Interviewer: An arginine flanked by two glycines marks a loop beside the strands of this site. The target is a PaaI family thioesterase from Roseobacteraceae, and the binder is a nanobody, numbered sequentially rather than by an antibody scheme.

The target is: MVGYRTEIDTQTGACLVMLELAPQHLNRNGLLHGGIVATLMDVVCGNTASQHFDAALHPPVVTVSLTLSYIAAARSGQVVASATATGGGASLAYVAGELVDGRGQILATATGVFKRIRG

The starting binder is: DVQLQESGGGSVQAGGSLTLSCTASGLIFSIKAMGWYRQAPGKERELIATITRDDSTNYKDSVQGRFIITRDNTGDNTKSTVTLQMNRLKPEDTAVYYCNTEGRLGFPDTWGQGTRVTVSS

Backbone model:
């Protein structure tokens, strides 16, 4: 269990994913593990894509692609992921994301493409 | 959404002190940083001080050492309050001071209504 929390702005549907770093999130060098970063970014970008398709229904989505750039290391404290839709239509959404520490330092960025699931 | 409530301001003689306060409420975790801008008549609005959730601060050179921005440490997860202690005020500090919250990616910045500060010589 990663232990992140998700907050959603009830008016806009915009999403935050927050994680307080603990030892299970760190690699052998005591740095935030890249896999944990990928998880946070997939969650925040996916929720943002879902809201982009329909803020009221929050339809299910699948990740088509998620490209990450790892910019700075983190060892402790809170990290917060956020994202914004950059484009798309009825079936695909393009999303940009970032992960930031308590100092406001960017730890990672993401670009994602998500597909709305239809029966 | 984030809502701001500002207080403080007024008139003071050169060399005096004033304290500004700004309280953010609502979705406070969407806030990356809080701070103040100021705008003197006929000039562009300029950033003067910021503070992050981990109390990292940044100051414009013209106020460094005279202005102190601090964050409320009394703990209320529903609100975020910052104060700007303005010391050794000069006539060139005369301006309208605007509280600002810098939003995280996907979240808007929020501006206060402005607080007038007048420093007479």
């Amino acid at each position: 269990m990663v232990g992140y929390r998700t907050e959603i702005d009830t008016q806009t549907g915009a999403c935050l994913v927050m994680l307080e770093l603990a030892p299970q999130h760190l690699n052998r060098n005591g740095l935030l593990h890249g896999g944990i970063v990928a998880t946070l970014m997939d969650v925040v970008c996916g929720n943002t894509a879902s809201q982009h398709f329909d803020a009221a229904l929050h339809p299910p989505v699948v990740t088509v692609s998620l490209t990450l750039s790892y910019i700075a290391a983190a060892r402790s404290g809170q990290v917060v992921a956020s994202a914004t839709a950059t484009g798309g239509g009825a079936s695909l959404a393009y999303v940009a994301g970032e992960l930031v520490d308590g100092r406001g330092q960017i730890l990672a960025t993401a670009t994602g493409v998500f597909k709305r699931i239809r029966g | 959404d984030v809502q701001l409530q500002e207080s403080g301001g007024g008139s003071v003689q050169a060399g005096g002190s004033l304290t500004l306060s700004c309280t953010a409420s609502g979705l406070i975790f969407s806030i990356k940083a809080m701070g103040w801008y100021r705008q003197a008549p006929g000039k562009e609005r300029e950033l003067i001080a910021t503070i992050t959730r981990d109390d990292s601060t940044n100051y414009k050179d013209s106020v460094q050492g005279r202005f102190i921005i601090t964050r409320d440490n009394t703990g209320d997860n529903t609100k975020s309050t910052v104060t700007l202690q303005m010391n050794r005020l000069k006539p060139e500090d005369t301006a309208v001071y605007y509280c600002n919250t810098e939003g995280r990616l996907g979240f808007p910045d929020t501006w206060g209504q402005g607080t007038r500060v007048t420093v007479s010589s």

Designer: Every structure and binding change here comes from a prediction, and none is measured. The binder's CDR1 lies by target D9 and M18, CDR2 meets the loop carrying that arginine, R103, and CDR3 lies across the strands. Each variant is compared with the parent, the best design so far.

Interviewer: Take S56T/F107W. In CDR2, S56 grazes target R103, while F107 in CDR3 rests on target A14, C15 and L16. Suppose I say this impairs recognition. True?

Designer: True, predicted recognition is severely impaired, with no reliable bound arrangement. Tryptophan may be too bulky for that patch, but either mutation could be responsible.

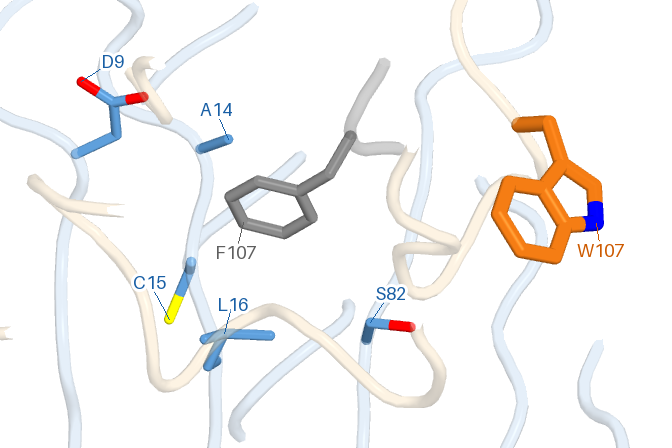
F107W is overlaid on the parent's pose near target A14, C15 and L16, with the old side chain gray, the new orange and the target blue. These views use one predicted model apiece and draw its polar contacts as dashes; the description keeps to bonds found in a majority of the models.

Interviewer: In CDR3, R104 leans on target V80. Is R104M worth synthesizing for tighter binding?

Designer: No, it is predicted to bind far worse, and no convincing complex emerges. Methionine seems a natural partner for valine, so hydrophobicity alone is apparently insufficient here.

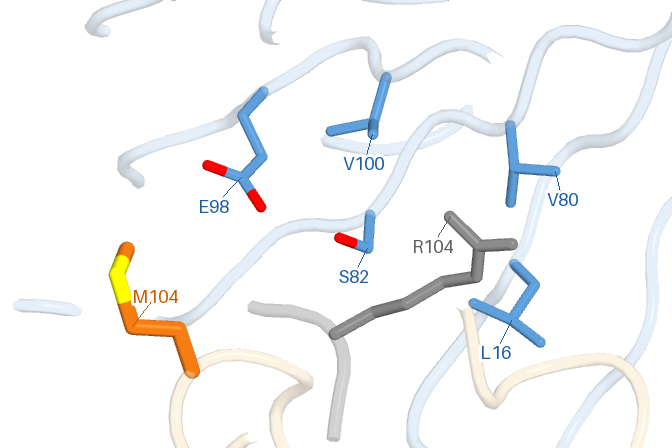
R104M is overlaid on the parent's pose near target L16, V80 and V100.

Interviewer: G106, also in CDR3, just brushes target A14, A83 and T84. Is binding preserved in G106L?

Designer: No, predicted binding is greatly reduced, and the binder's placement becomes uncertain. The loop may need glycine's small size or its backbone freedom.

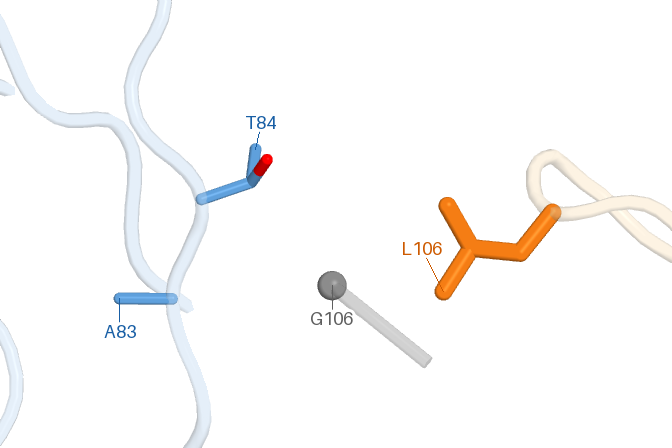
G106L is overlaid on the parent's pose beside target A83 and T84.

Interviewer: T52 in CDR2 sits against target R103. What's the effect of T52N?

Designer: Negative, and strongly so in the prediction. There is no dependable pose to inspect, but the longer, more polar asparagine may fit poorly against that loop.

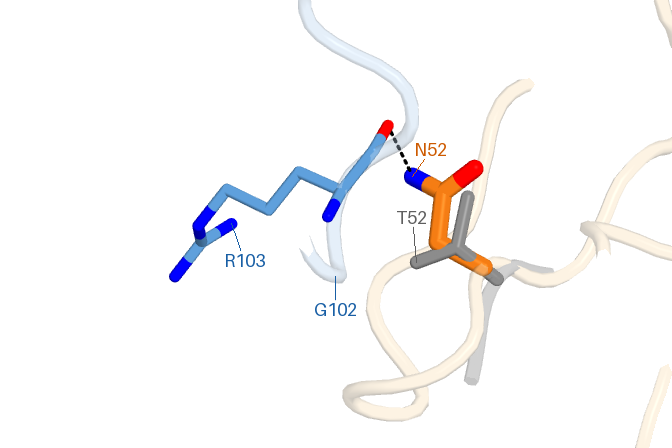
T52N is shown beside target G102 and R103.

Interviewer: L27 in CDR1 contacts target D9. Is binding preserved, improved or reduced following L27F?

Designer: Reduced, by a large predicted margin, with no settled docking. A rigid ring may not fit where leucine does.

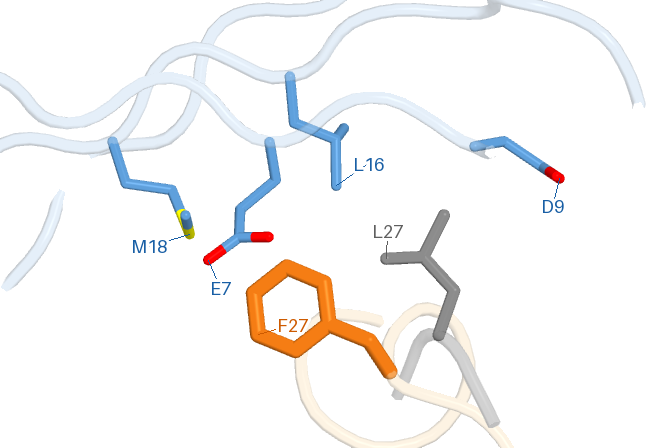
L27F is overlaid on the parent's pose near target E7, D9 and L16.

Interviewer: R104M/F107V changes the CDR3 residues touching target V80 and the A14 to L16 stretch. It would impair recognition: true?

Designer: True, and heavily, with no trustworthy complex predicted. R104M does that alone, so this says little about valine.

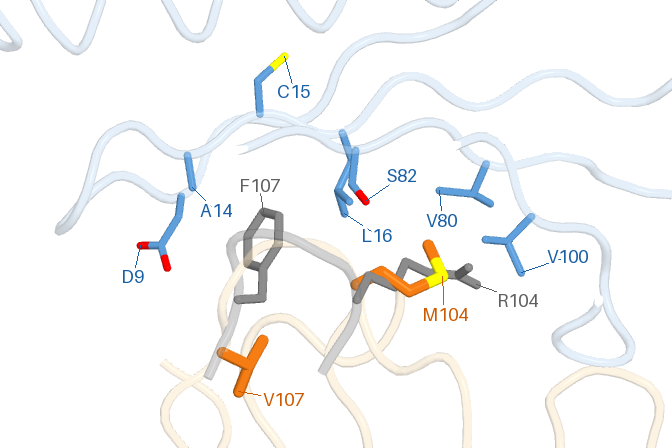
R104M/F107V is overlaid on the parent's pose near target A14, L16 and V80.

Interviewer: F107D puts an acid in place of the ring on target A14, C15 and L16. Is it worth making?

Designer: No, expect far weaker binding, without a clear pose. Aspartate gives up nonpolar surface, and nearby target D9 may repel it.

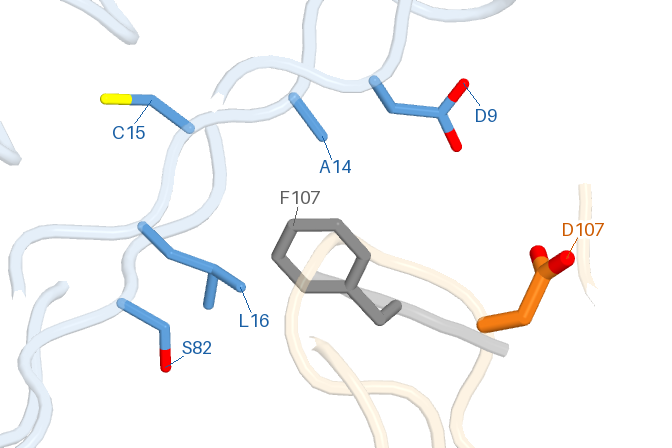
F107D is overlaid on the parent's pose near target D9, A14 and L16.

Interviewer: D54 in CDR2 nestles against target G102 and R103, hydrogen bonding to the backbone of each. Is binding preserved in D54S/F107V, which also replaces the ring on target A14 to L16?

Designer: No, predicted binding drops sharply, and the placement is unresolved. Two separate contact patches change together, so I can't divide the blame.

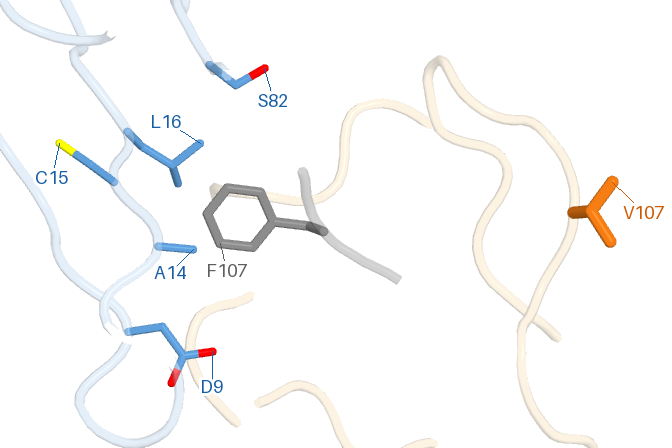
F107V is overlaid on the parent's pose near target A14, C15 and L16.

Interviewer: R53 in CDR2 skims target Q78 and G102, while the binder's E102 in CDR3 has no steady target contact. What does R53N/E102K do to binding?

Designer: Negative. The predicted loss is large, with no credible pose. Such sparse contacts don't explain it, though the charge changes might disturb the binder's own loops.

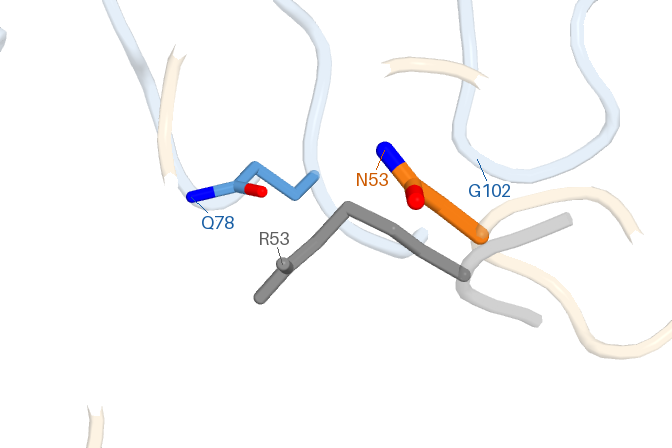
R53N is overlaid on the parent's pose beside target Q78 and G102.

Interviewer: F107Y adds a hydroxyl to the ring lying on target A14, C15 and L16. Is binding preserved, improved or reduced?

Designer: Greatly reduced in the prediction, and the pose is unreliable. Perhaps the patch offers neither room nor a hydrogen bond partner for the hydroxyl.

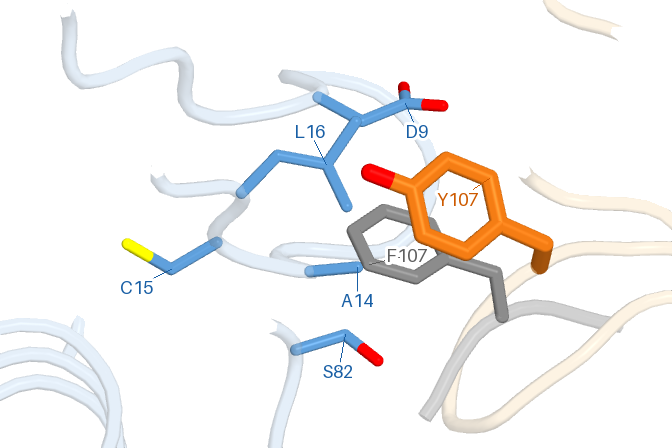
F107Y is shown with target A14, C15 and L16.

Interviewer: F29 in CDR1 lies against target M18. My statement is that F29S impairs recognition. True?

Designer: Not true; predicted recognition improves, and this becomes the parent. S29 keeps the contact with target M18 and hydrogen bonds to target E7, which may explain the gain. Elsewhere, binder D1, R53 and R104 pick up packing against target Q11, G102 and L16 respectively, while binder D54 loses its bond to the target's R103 backbone.

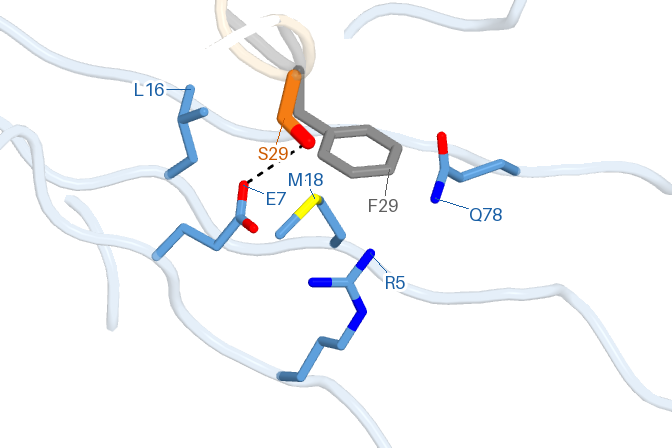
F29S is shown with target E7, L16 and M18.

Interviewer: K32 in CDR1 touches target G104. L105 in CDR3 covers target S82, A83, T84, G97 and E98, its backbone hydrogen bonding to S82. Is K32H/L105N worth synthesizing?

Designer: No, it is expected to bind far worse, with no well-defined complex. Losing lysine's reach or leucine's nonpolar packing could each matter.

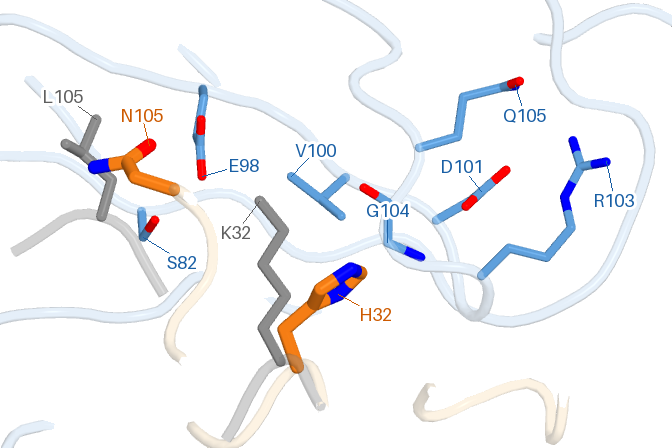
K32H/L105N is overlaid on the parent's pose near target S82, E98 and G104.

Interviewer: Binder R104 now contacts target L16 and V80. Is binding preserved in R104F?

Designer: Preserved and improved, as modelled, so R104F joins F29S in the parent. The ring touches target L16, V80 and also V100. Binder R53 gains a hydrogen bond to target Q78, while binder D1 leaves target Q11. Since methionine fares badly here, albeit in the earlier parent, this nonpolar patch may prefer a broad, flat group.

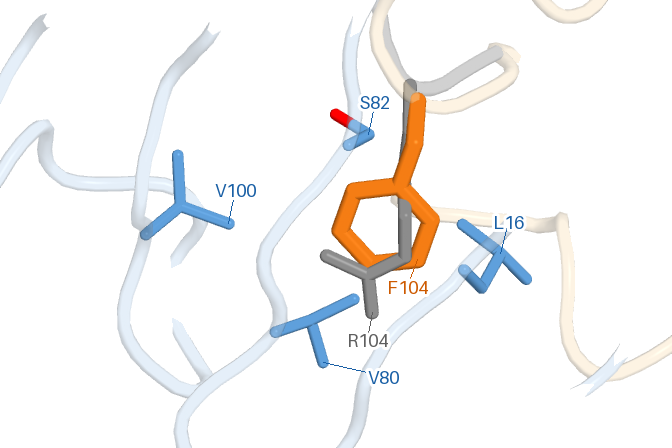
R104F is shown with target L16, V80 and V100.

Interviewer: F104S/L105V replaces that ring and the leucine spanning target S82 to T84, G97 and E98. Its effect?

Designer: Negative, with a large predicted loss. S104 only grazes target L16, V80 and S82. V105 keeps the backbone bond to target S82 but packs against just A83 and E98. Binder L27 gains target L16, but binder K32 and R53 lose their contacts with target G104 and Q78. The smaller side chains probably leave the strands poorly covered.

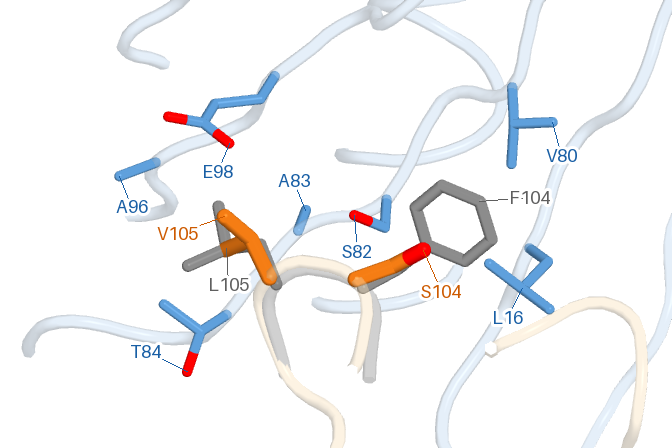
F104S/L105V is shown with target L16, V80, S82, A83 and E98.

Interviewer: F107L puts an aliphatic side chain in place of the ring on target A14, C15 and L16. Preserved, improved or reduced?

Designer: Reduced. Computed binding is far poorer, with no secure placement. Alongside the tyrosine and aspartate results, that suggests a need for phenylalanine's shape as well as its nonpolar character.

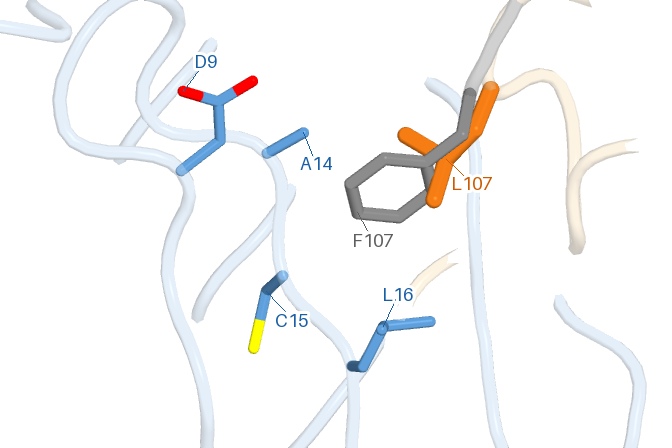
F107L is overlaid on the parent's pose near target A14, C15 and L16.

Interviewer: T52G removes the CDR2 side chain resting on target R103. That would impair recognition. True?

Designer: Not true; predicted recognition stays about steady, and the parent keeps threonine. G52 merely brushes target G102, and binder S29 slips off target M18. Threonine's packing looks dispensable, so asparagine's trouble probably lies in what it adds.

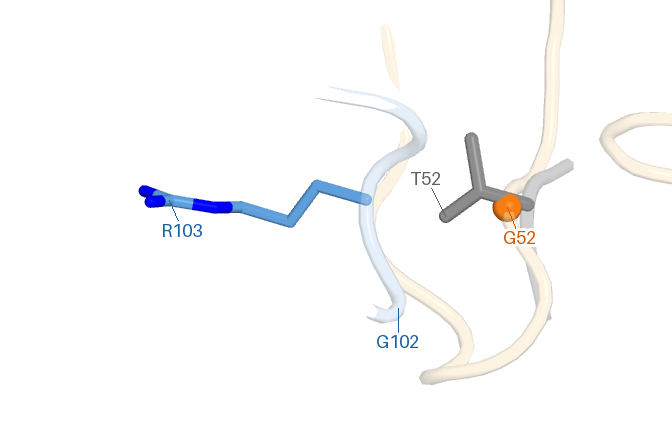
T52G is shown beside target G102 and R103.

Interviewer: Binder S29 bonds to target E7 and touches M18, while binder L105 lies over target S82 to T84, G97 and E98. Is S29W/L105R worth synthesizing for tighter binding?

Designer: Yes, likely worth it. Predicted binding improves, and both mutations enter the parent. W29 spreads over target E7, I8, D9 and L16. R105 keeps the backbone bond to target S82 and most of the packing, adding a salt bridge to target E98 and hydrogen bonds to T84 and the A96 backbone. Binder R53 loses its packing against target G102.

Arginine's long stem plausibly stands in for leucine while its charged tip finds polar partners. Still, neither mutation appears alone, so neither can claim the gain.

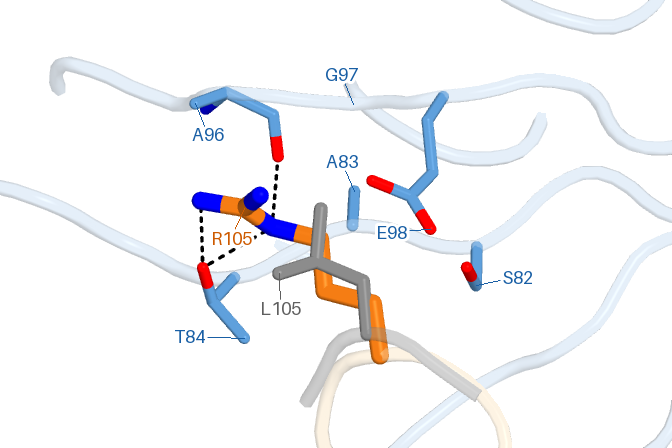
L105R is shown with target S82, T84, A96 and E98.

Interviewer: Binder T52 now bonds to the target's G102 backbone as well as touching R103. T52S/R105Y changes it along with the arginine paired with target E98. Is binding preserved?

Designer: No, predicted binding is reduced. S52 still touches target R103 but lacks the G102 bond. Y105 retains the backbone bond to target S82 and broad packing, without the salt bridge or the bonds to T84 and A96. Lost polar contacts at either position may explain the decline.

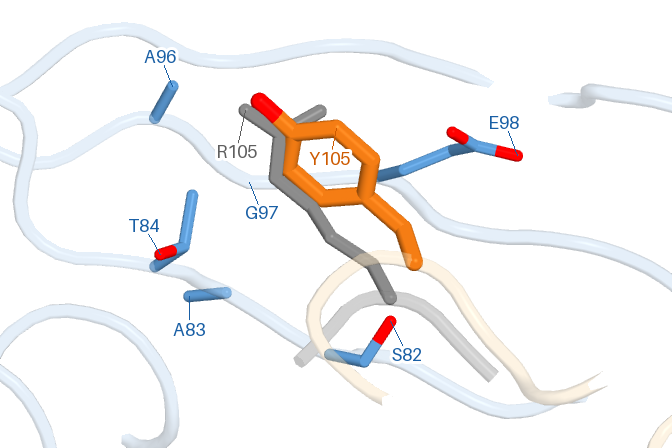
R105Y is shown with target T84, A96, G97 and E98.

Interviewer: Which design comes out best overall?

Designer: The one carrying F29W/R104F/L105R, which is predicted to bind far better than the start and has a confidently modelled interface.

Its sequence is: DVQLQESGGGSVQAGGSLTLSCTASGLIWSIKAMGWYRQAPGKERELIATITRDDSTNYKDSVQGRFIITRDNTGDNTKSTVTLQMNRLKPEDTAVYYCNTEGFRGFPDTWGQGTRVTVSS

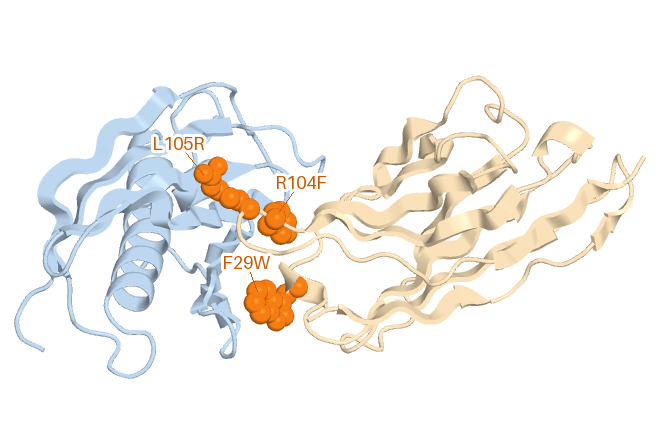
The final complex is shown with the target pale blue, the binder pale orange and the side chains that differ from the start as orange spheres.

Interviewer: So what does this target want from a binder?

Designer: The predictions favor a CDR3 that covers the strands closely. That means phenylalanine at 104 on target L16, V80 and V100, glycine at 106, and phenylalanine at 107 on target A14, C15 and L16. At binder 105, they favor an arginine reaching target E98 while its backbone bonds to S82, at least alongside tryptophan at 29. Serine also beats phenylalanine at 29, so reaching target E7 may matter more there than size.

Around the target's R103 loop, the favored design keeps binder K32, R53 and D54, with the last two bonding backbone to backbone with target G102. Binder position 52 tolerates glycine but not asparagine. The predictions argue against enlarging binder L27 or G106, putting methionine at 104, shrinking 104 and 105 together, or replacing F107, even with something as similar as tyrosine or leucine.